The starting design is an 88-residue minibinder that rests its first and fourth helices against a largely nonpolar, helical patch near the end of its target, a pentapeptide repeat-containing protein from Thermomonosporaceae. All structures and binding effects here are computed, so they are plausible estimates rather than measurements.

Target sequence: MDVRQIRHATILLPSDDPGQRTRGDQPPARGDITDLHVHGADWSRLQATERRISGCHLTNVSLAQAHLEDARVTNTRFTDCDLASARWTNLKLDRCAFSGTRLTGLHATGSLAFLDCTLREATIEDSRLDGAVFADCPMPQTQLARTTMRGADLRGSGLTGLAGAACLAGAIIEGSQIPQLTEAFLADLDIKVEP

Starting binder: LEPEEMAAIQQKLEIEIGLILIKLIVMVIKLKKGEPIDREEFERQKRKYEEHESSPEFRRLMNKDAKGYLEVAGKQLKKVEKLIKENN

Modelled complex:
Amino acid sequence: MDVRQIRHATILLPSDDPGQRTRGDQPPARGDITDLHVHGADWSRLQATERRISGCHLTNVSLAQAHLEDARVTNTRFTDCDLASARWTNLKLDRCAFSGTRLTGLHATGSLAFLDCTLREATIEDSRLDGAVFADCPMPQTQLARTTMRGADLRGSGLTGLAGAACLAGAIIEGSQIPQLTEAFLADLDIKVEP
Amino acid sequence: LEPEEMAAIQQKLEIEIGLILIKLIVMVIKLKKGEPIDREEFERQKRKYEEHESSPEFRRLMNKDAKGYLEVAGKQLKKVEKLIKENN
């Protein structure tokens, strides 16, 4: 266990409803956003262009419409977060974990790379991820809908329990991923296989 | 055959048949939307399916998943043929 994951936290004012978010806990207006542990914050429209987000633990945080152009995100966990319509231009994410997180309306321009990330039970909808890279990014139980991924490179990324396999049209996969992709298509179409 | 060679053959067959099945499923999806499919590619996948289905040796070497995929691939192939006829 890396004890430094729990070193620093921004105080969140609890809401009467655990699923609600407040605007009280904002990161520094400038500079890197480092080692923050945040619960229930409304960081919508966060200005993180050309900034680094590192070592953060974000739970039930909205990053809707955040500006992540030319940003780097490392060693950061997103649990039950919302990144709807965030700007994703020349973005690199390294050793990040997404759990139950909504990634809606992504429009990847320039480069987009996920390196050694985990996308557990994530939802990716209404997005354009053509040419994006997912290197060593297992995505257990992740859902894709209304998303293009032509030329996206998913080699080395586990696809167990993937939903919306048709969204991978034109993507680059390797042979070892074929059984997982086959199971995803069968599940998508509710096709039963009997021996 | 040695056990490790047998496992490699079984994995290869699972991947090959899984790919046949995926391609046929995608063709069914396209045809249901009224979109065209690559007819040469369909004939190629049909030929690959038939080669696996008609080979007692390949069927003996298939693991459980590969056999299941082959059965479903046959059903999807028939759906493609039906949809082609309906769309003409």

On binder helix 1, Ile15, Leu21, Ile22, Ile25 and Val26 follow the target from Gly175 to Leu186. From helix 4, Tyr69 and Val72 cover the adjoining surface, out to target Ile191. Throughout, residues numbered above 88 belong to the target. The starting design serves as the first lead.

## Variant 1

Q: Leu21 rests against target Thr182 and Leu186, while Gly68 grazes Val193. What happens with Leu21 to Glu and Gly68 to Ile?

A: There is a large predicted loss, and no reliable binding arrangement emerges. Burying a charge at 21 could be costly, as could crowding at 68, but their effects cannot be separated.

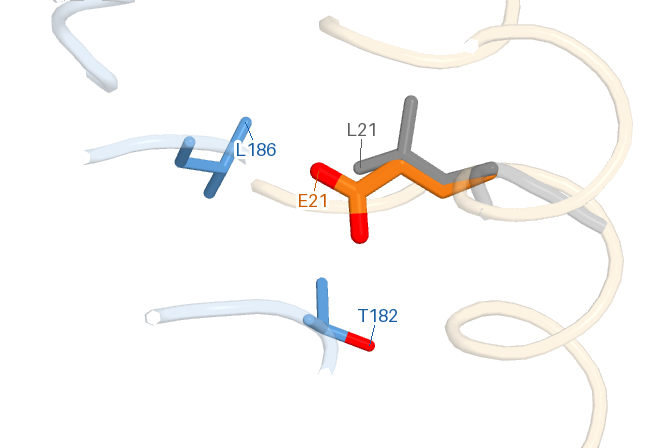
Leu21 to Glu, overlaid on the lead's pose near target Thr182 and Leu186, with the old side chain gray, the new one orange and target residues blue. Here and below, any dashes link polar atoms that lie close in one sampled model; the text goes by what most predictions agree on, which may be fewer bonds.

## Variant 2

Q: Tyr69 contacts target Thr182, Glu183 and Leu186, and hydrogen-bonds to Glu183. How does Tyr69 to Leu fare?

A: Computed binding goes down. Leucine only skims Thr182, Leu186 and Val193, and its side chain cannot hydrogen-bond. Binder Glu14, Gly18 and Val72 also lose contacts, suggesting that tyrosine helps seat both helices.

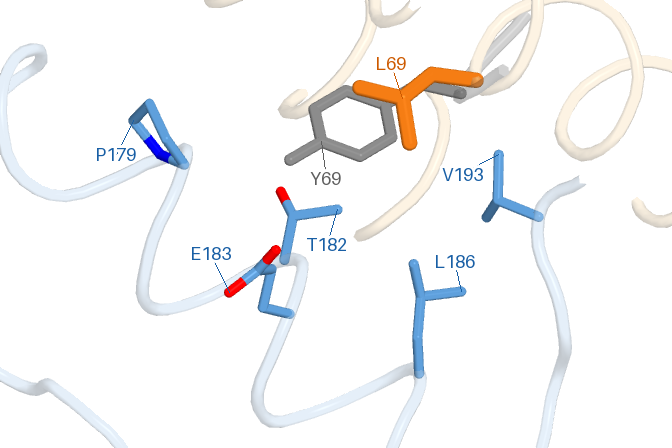
Tyr69 to Leu beside target Thr182, Glu183 and Leu186.

## Variant 3

Q: Ile25 lies against target Phe185. What does Ile25 to Trp do?

A: The variant is expected to be a much weaker binder, and it cannot be placed on the target with confidence. Tryptophan's rigid double ring is probably too bulky for this spot.

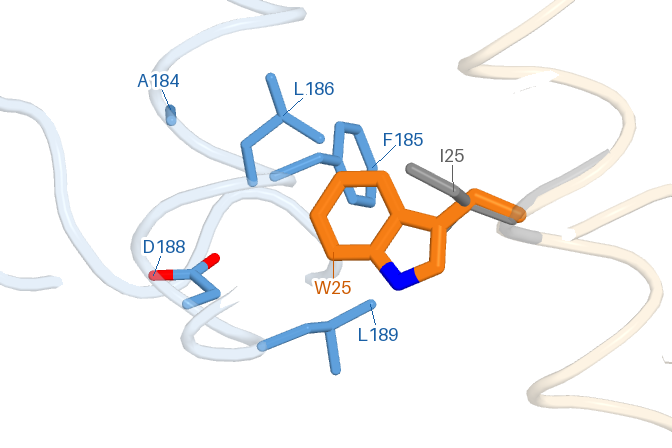
Ile25 to Trp, overlaid on the lead's pose near target Phe185, Leu186 and Leu189.

## Variant 4

Q: Val26 also touches target Phe185. What comes of Val26 to Met?

A: The result is a predicted gain, making this the current lead. Methionine keeps Phe185 and extends to Ala169 in a target loop. That extra reach seems to outweigh the loss of a hydrogen bond between the backbone of binder Gly18 and target Thr182.

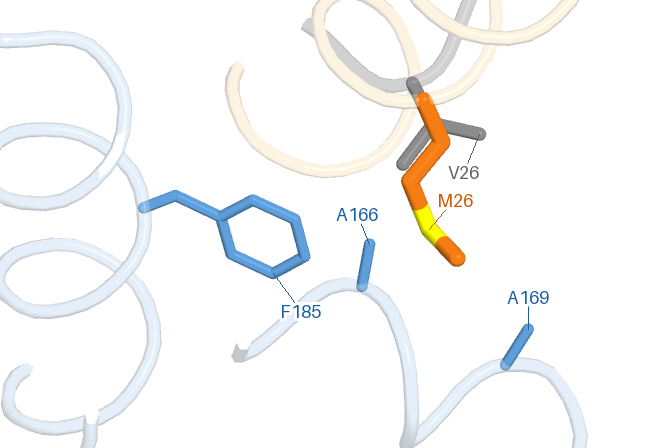
Val26 to Met with target Ala166, Ala169 and Phe185.

## Variant 5

Q: Glu14 meets target Pro179, Ile25 now contacts Phe185 and Leu189, and Gln76 brushes Ile191. What about Glu14 to Met, Ile25 to Tyr and Gln76 to Val?

A: Computed binding falls sharply. Met14 and Tyr25 keep the same partners, Val76 has no lasting contact, and binder Val72 picks up Leu186, none of which explains so large a drop. An aromatic ring may fit poorly at 25, as tryptophan suggests, though the other mutations could contribute.

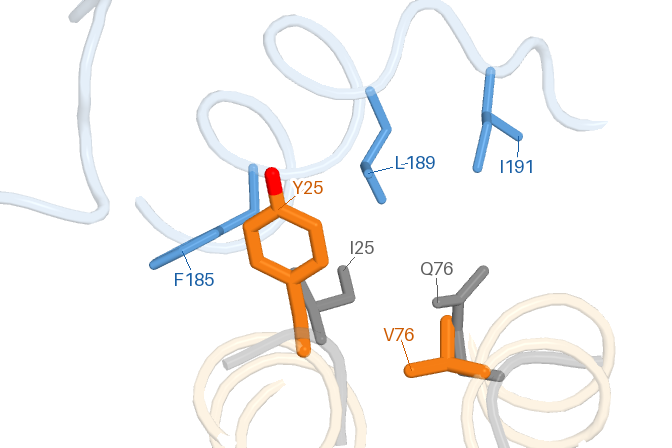
Ile25 to Tyr and Gln76 to Val near target Phe185, Leu189 and Ile191.

## Variant 6

Q: Gly68 grazes target Val193, Tyr69 covers Thr182, Glu183 and Leu186, and Val72 meets Ile191. What follows from Gly68 to Glu, Tyr69 to Gly and Val72 to Ala?

A: Together they are predicted to destabilize the complex severely, leaving its geometry uncertain. Helix 4 probably gives up much of its contact surface, and the new glycine may loosen the helix itself.

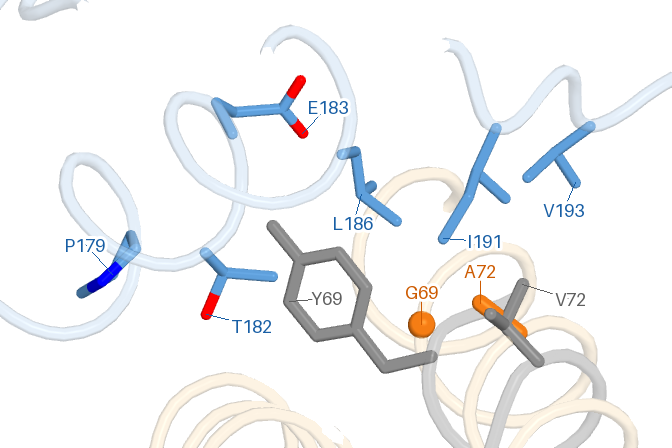
Tyr69 to Gly and Val72 to Ala with target Thr182, Glu183, Leu186 and Ile191.

## Variant 7

Q: Ile15 sits against target Gly175, Ile178 and Pro179, Gly68 is near Val193, and Tyr69 hydrogen-bonds to Glu183. How do Ile15 to Thr, Gly68 to Met and Tyr69 to Lys play out?

A: They bring a predicted loss. Lys69 keeps Thr182 and forms a salt bridge with Glu183, and Met68 reaches Val193. However, position 69 loses Leu186, and both Thr15 and Glu14 are out of touch with Pro179. The new interactions apparently do not repay the lost packing.

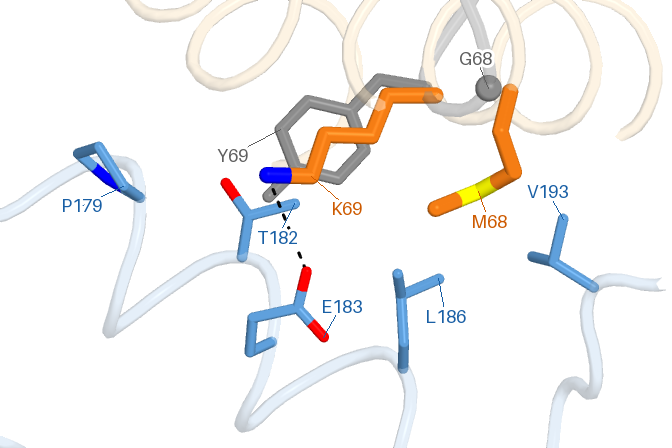
Tyr69 to Lys and Gly68 to Met beside target Thr182, Glu183 and Val193.

## Variant 8

Q: Met26 spans target Ala169 and Phe185. What is the effect of Met26 to Ile?

A: This variant is expected to be a weaker binder. Isoleucine holds Phe185 but loses Ala169, probably because its branched chain is shorter. The backbone hydrogen bond from binder Gly18 to Thr182 returns without making up the difference.

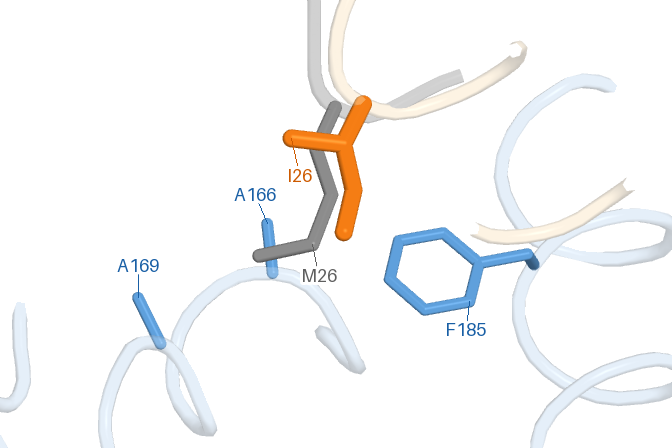
Met26 to Ile with target Ala166, Ala169 and Phe185.

## Variant 9

Q: Glu14 contacts target Pro179, Gly18 skims Ile178 and Thr182, and Leu19 just reaches Ile178. What happens with Glu14 to Tyr, Gly18 to Ala and Leu19 to Tyr?

A: The predicted loss is large. Tyr14 rests on Pro179, Ala18 on Thr182 and Tyr19 on Ile178, and binder Asp65 is no longer near the like-charged Glu183, so the contacts offer no explanation. Perhaps the added bulk disturbs how helix 1 sits.

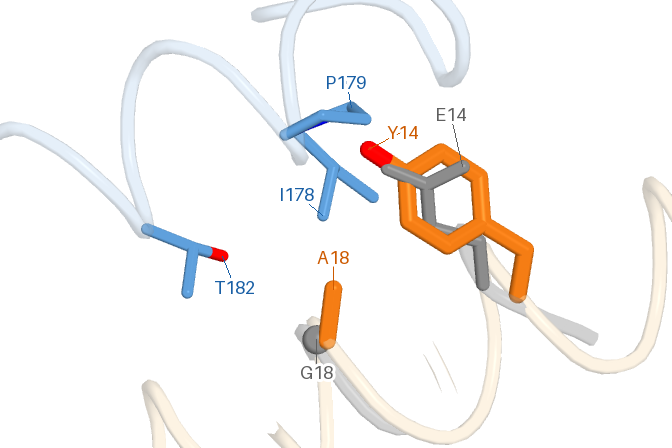
Gly18 to Ala and Glu14 to Tyr near target Ile178, Pro179 and Thr182.

## Variant 10

Q: Ile15 covers target Gly175, Ile178 and Pro179, Gly18 lies close to Ile178 and Thr182, and Glu71 has no regular target partner. What about Ile15 to Ser, Gly18 to Tyr and Glu71 to Ile?

A: Computed binding drops steeply, with no dependable placement of the binder. Serine likely sacrifices nonpolar packing, while tyrosine may not fit where glycine lets the helices approach closely.

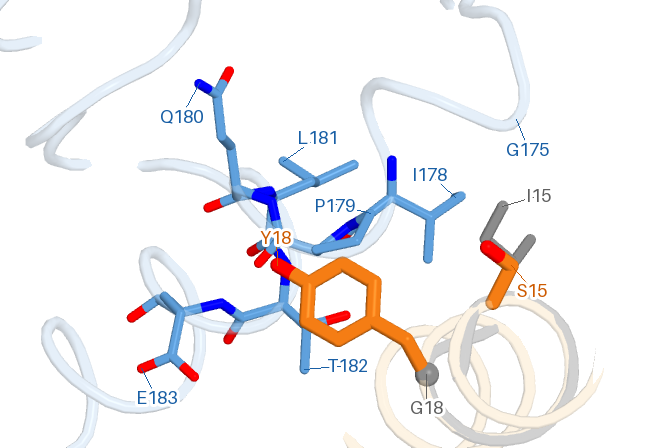
Ile15 to Ser and Gly18 to Tyr, overlaid on the lead's pose near target Gly175, Ile178, Pro179 and Thr182.

## Variant 11

Q: With Met26 touching target Ala169 and Phe185, how does Met26 to Leu compare?

A: It is predicted to destabilize the complex. Leucine contacts only Phe185, just as valine and isoleucine do. All four side chains are nonpolar, so methionine's advantage likely comes from its length and flexibility.

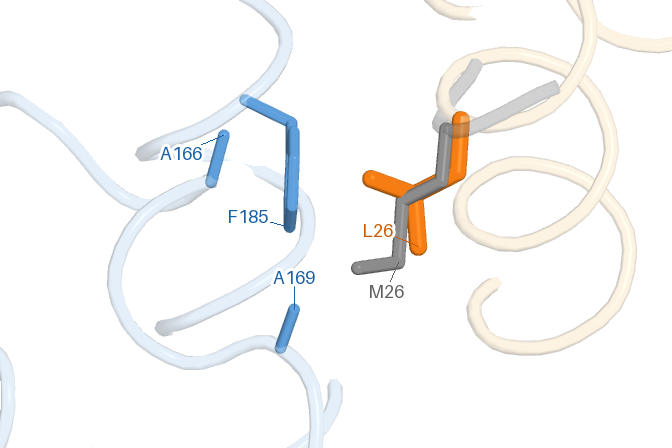
Met26 to Leu with target Ala166, Ala169 and Phe185.

## Variant 12

Q: Glu2, in a binder loop, makes no lasting target contact, and Ile29 brushes target Ala166. What do Glu2 to Ser and Ile29 to Leu do?

A: Computed binding goes up, and both mutations join Met26 in the current lead. Ser2 stays out of the interface, while Leu29 lightly touches Leu189 as well as Ala166. Leucine's shape may suit this edge better, but the contact change is small and neither mutation is tested alone.

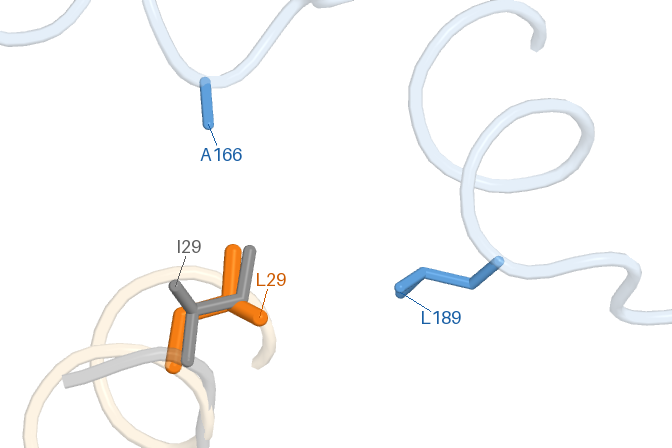
Ile29 to Leu near target Ala166 and Leu189.

## Variant 13

Q: Glu14 lies on target Pro179, Asp65 sits near Glu183, and Glu71 has no consistent target contact. What comes of Glu14 to Val, Asp65 to Arg and Glu71 to Lys?

A: The variant is expected to be a stronger binder, and all three mutations enter the current lead. Val14 keeps Pro179, Arg65 grazes Pro179 and Glu183, and Lys71 finds no target partner. Removing repulsion between two acids plausibly helps, as may placing a nonpolar side chain against proline's ring, though the individual shares are unknown.

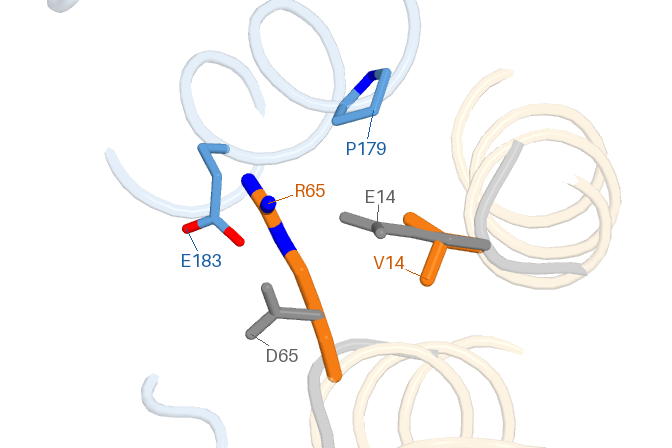
Glu14 to Val and Asp65 to Arg beside target Pro179 and Glu183.

## Variant 14

Q: Val72 rests on target Ile191, while Leu24 and Glu40 make no regular target contact. How do Leu24 to Phe, Glu40 to Lys and Val72 to Ala fare?

A: They give a predicted loss. None of the new residues engages the target consistently. Alanine is probably too short to reach Ile191, although the other mutations could act through the binder's fold.

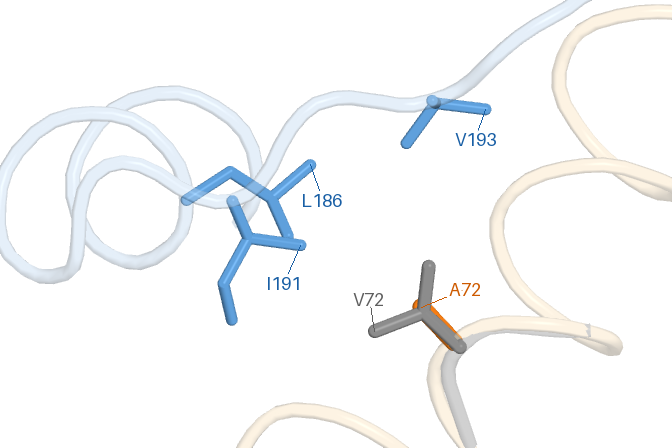
Val72 to Ala with target Leu186, Ile191 and Val193.

## Variant 15

Q: Ile22 nestles among target Ile178, Leu181, Thr182 and Phe185, and Arg65 brushes Pro179 and Glu183. What follows from Ile22 to Ser and Arg65 to Ala?

A: The pair is predicted to destabilize the complex greatly. Ser22 hydrogen-bonds to Thr182 and keeps Phe185 but loses Ile178 and Leu181, while Ala65 falls out of contact. One hydrogen bond is likely poor compensation for vacating a nonpolar hollow, and losing arginine may add to the cost.

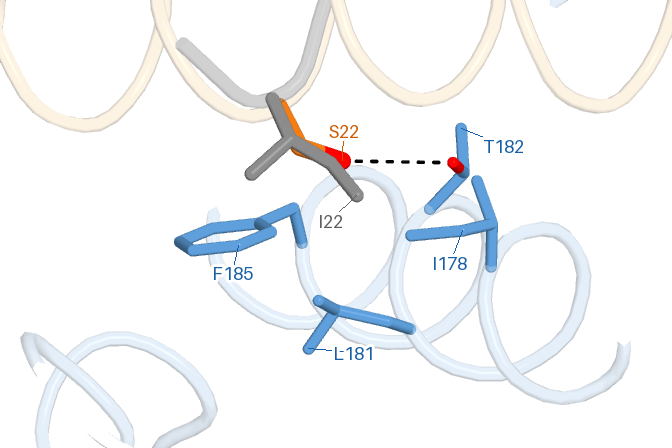
Ile22 to Ser among target Ile178, Leu181, Thr182 and Phe185.

## What the target wants

Variant 13 is the best design overall, with a large predicted gain over the start and a confidently modelled interface. It carries Glu2 to Ser, Glu14 to Val, Val26 to Met, Ile29 to Leu, Asp65 to Arg and Glu71 to Lys.

Final binder: LSPEEMAAIQQKLVIEIGLILIKLIMMVLKLKKGEPIDREEFERQKRKYEEHESSPEFRRLMNKRAKGYLKVAGKQLKKVEKLIKENN

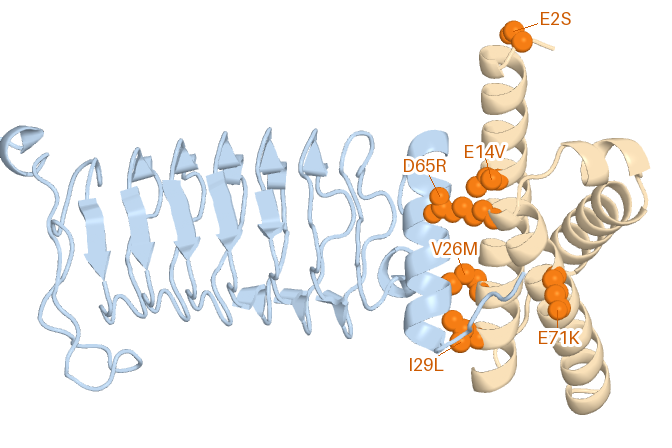
The final complex, with the target pale blue, the binder pale orange and side chains that differ from the start as orange spheres.

The predictions favor an aliphatic stripe along binder helix 1: Ile15 against target Gly175, Ile178 and Pro179, Leu21 against Thr182, Ile22 between Ile178 and Phe185, and Ile25 against Phe185 and Leu189. Position 26 does best with a long, flexible methionine that reaches Ala169. On helix 4, they favor Tyr69, which both packs and hydrogen-bonds to Glu183, and probably Val72 against Ile191. Val14, Leu29 and Arg65 are supported only in combination with other mutations.

The same predictions argue against tryptophan at 25, leucine at 69 and shorter, branched side chains at 26. Less directly, the combined mutations caution against tyrosine at 25, bulk at Gly18, charge at 21, small polar residues at 15 or 22, and an acid next to target Glu183.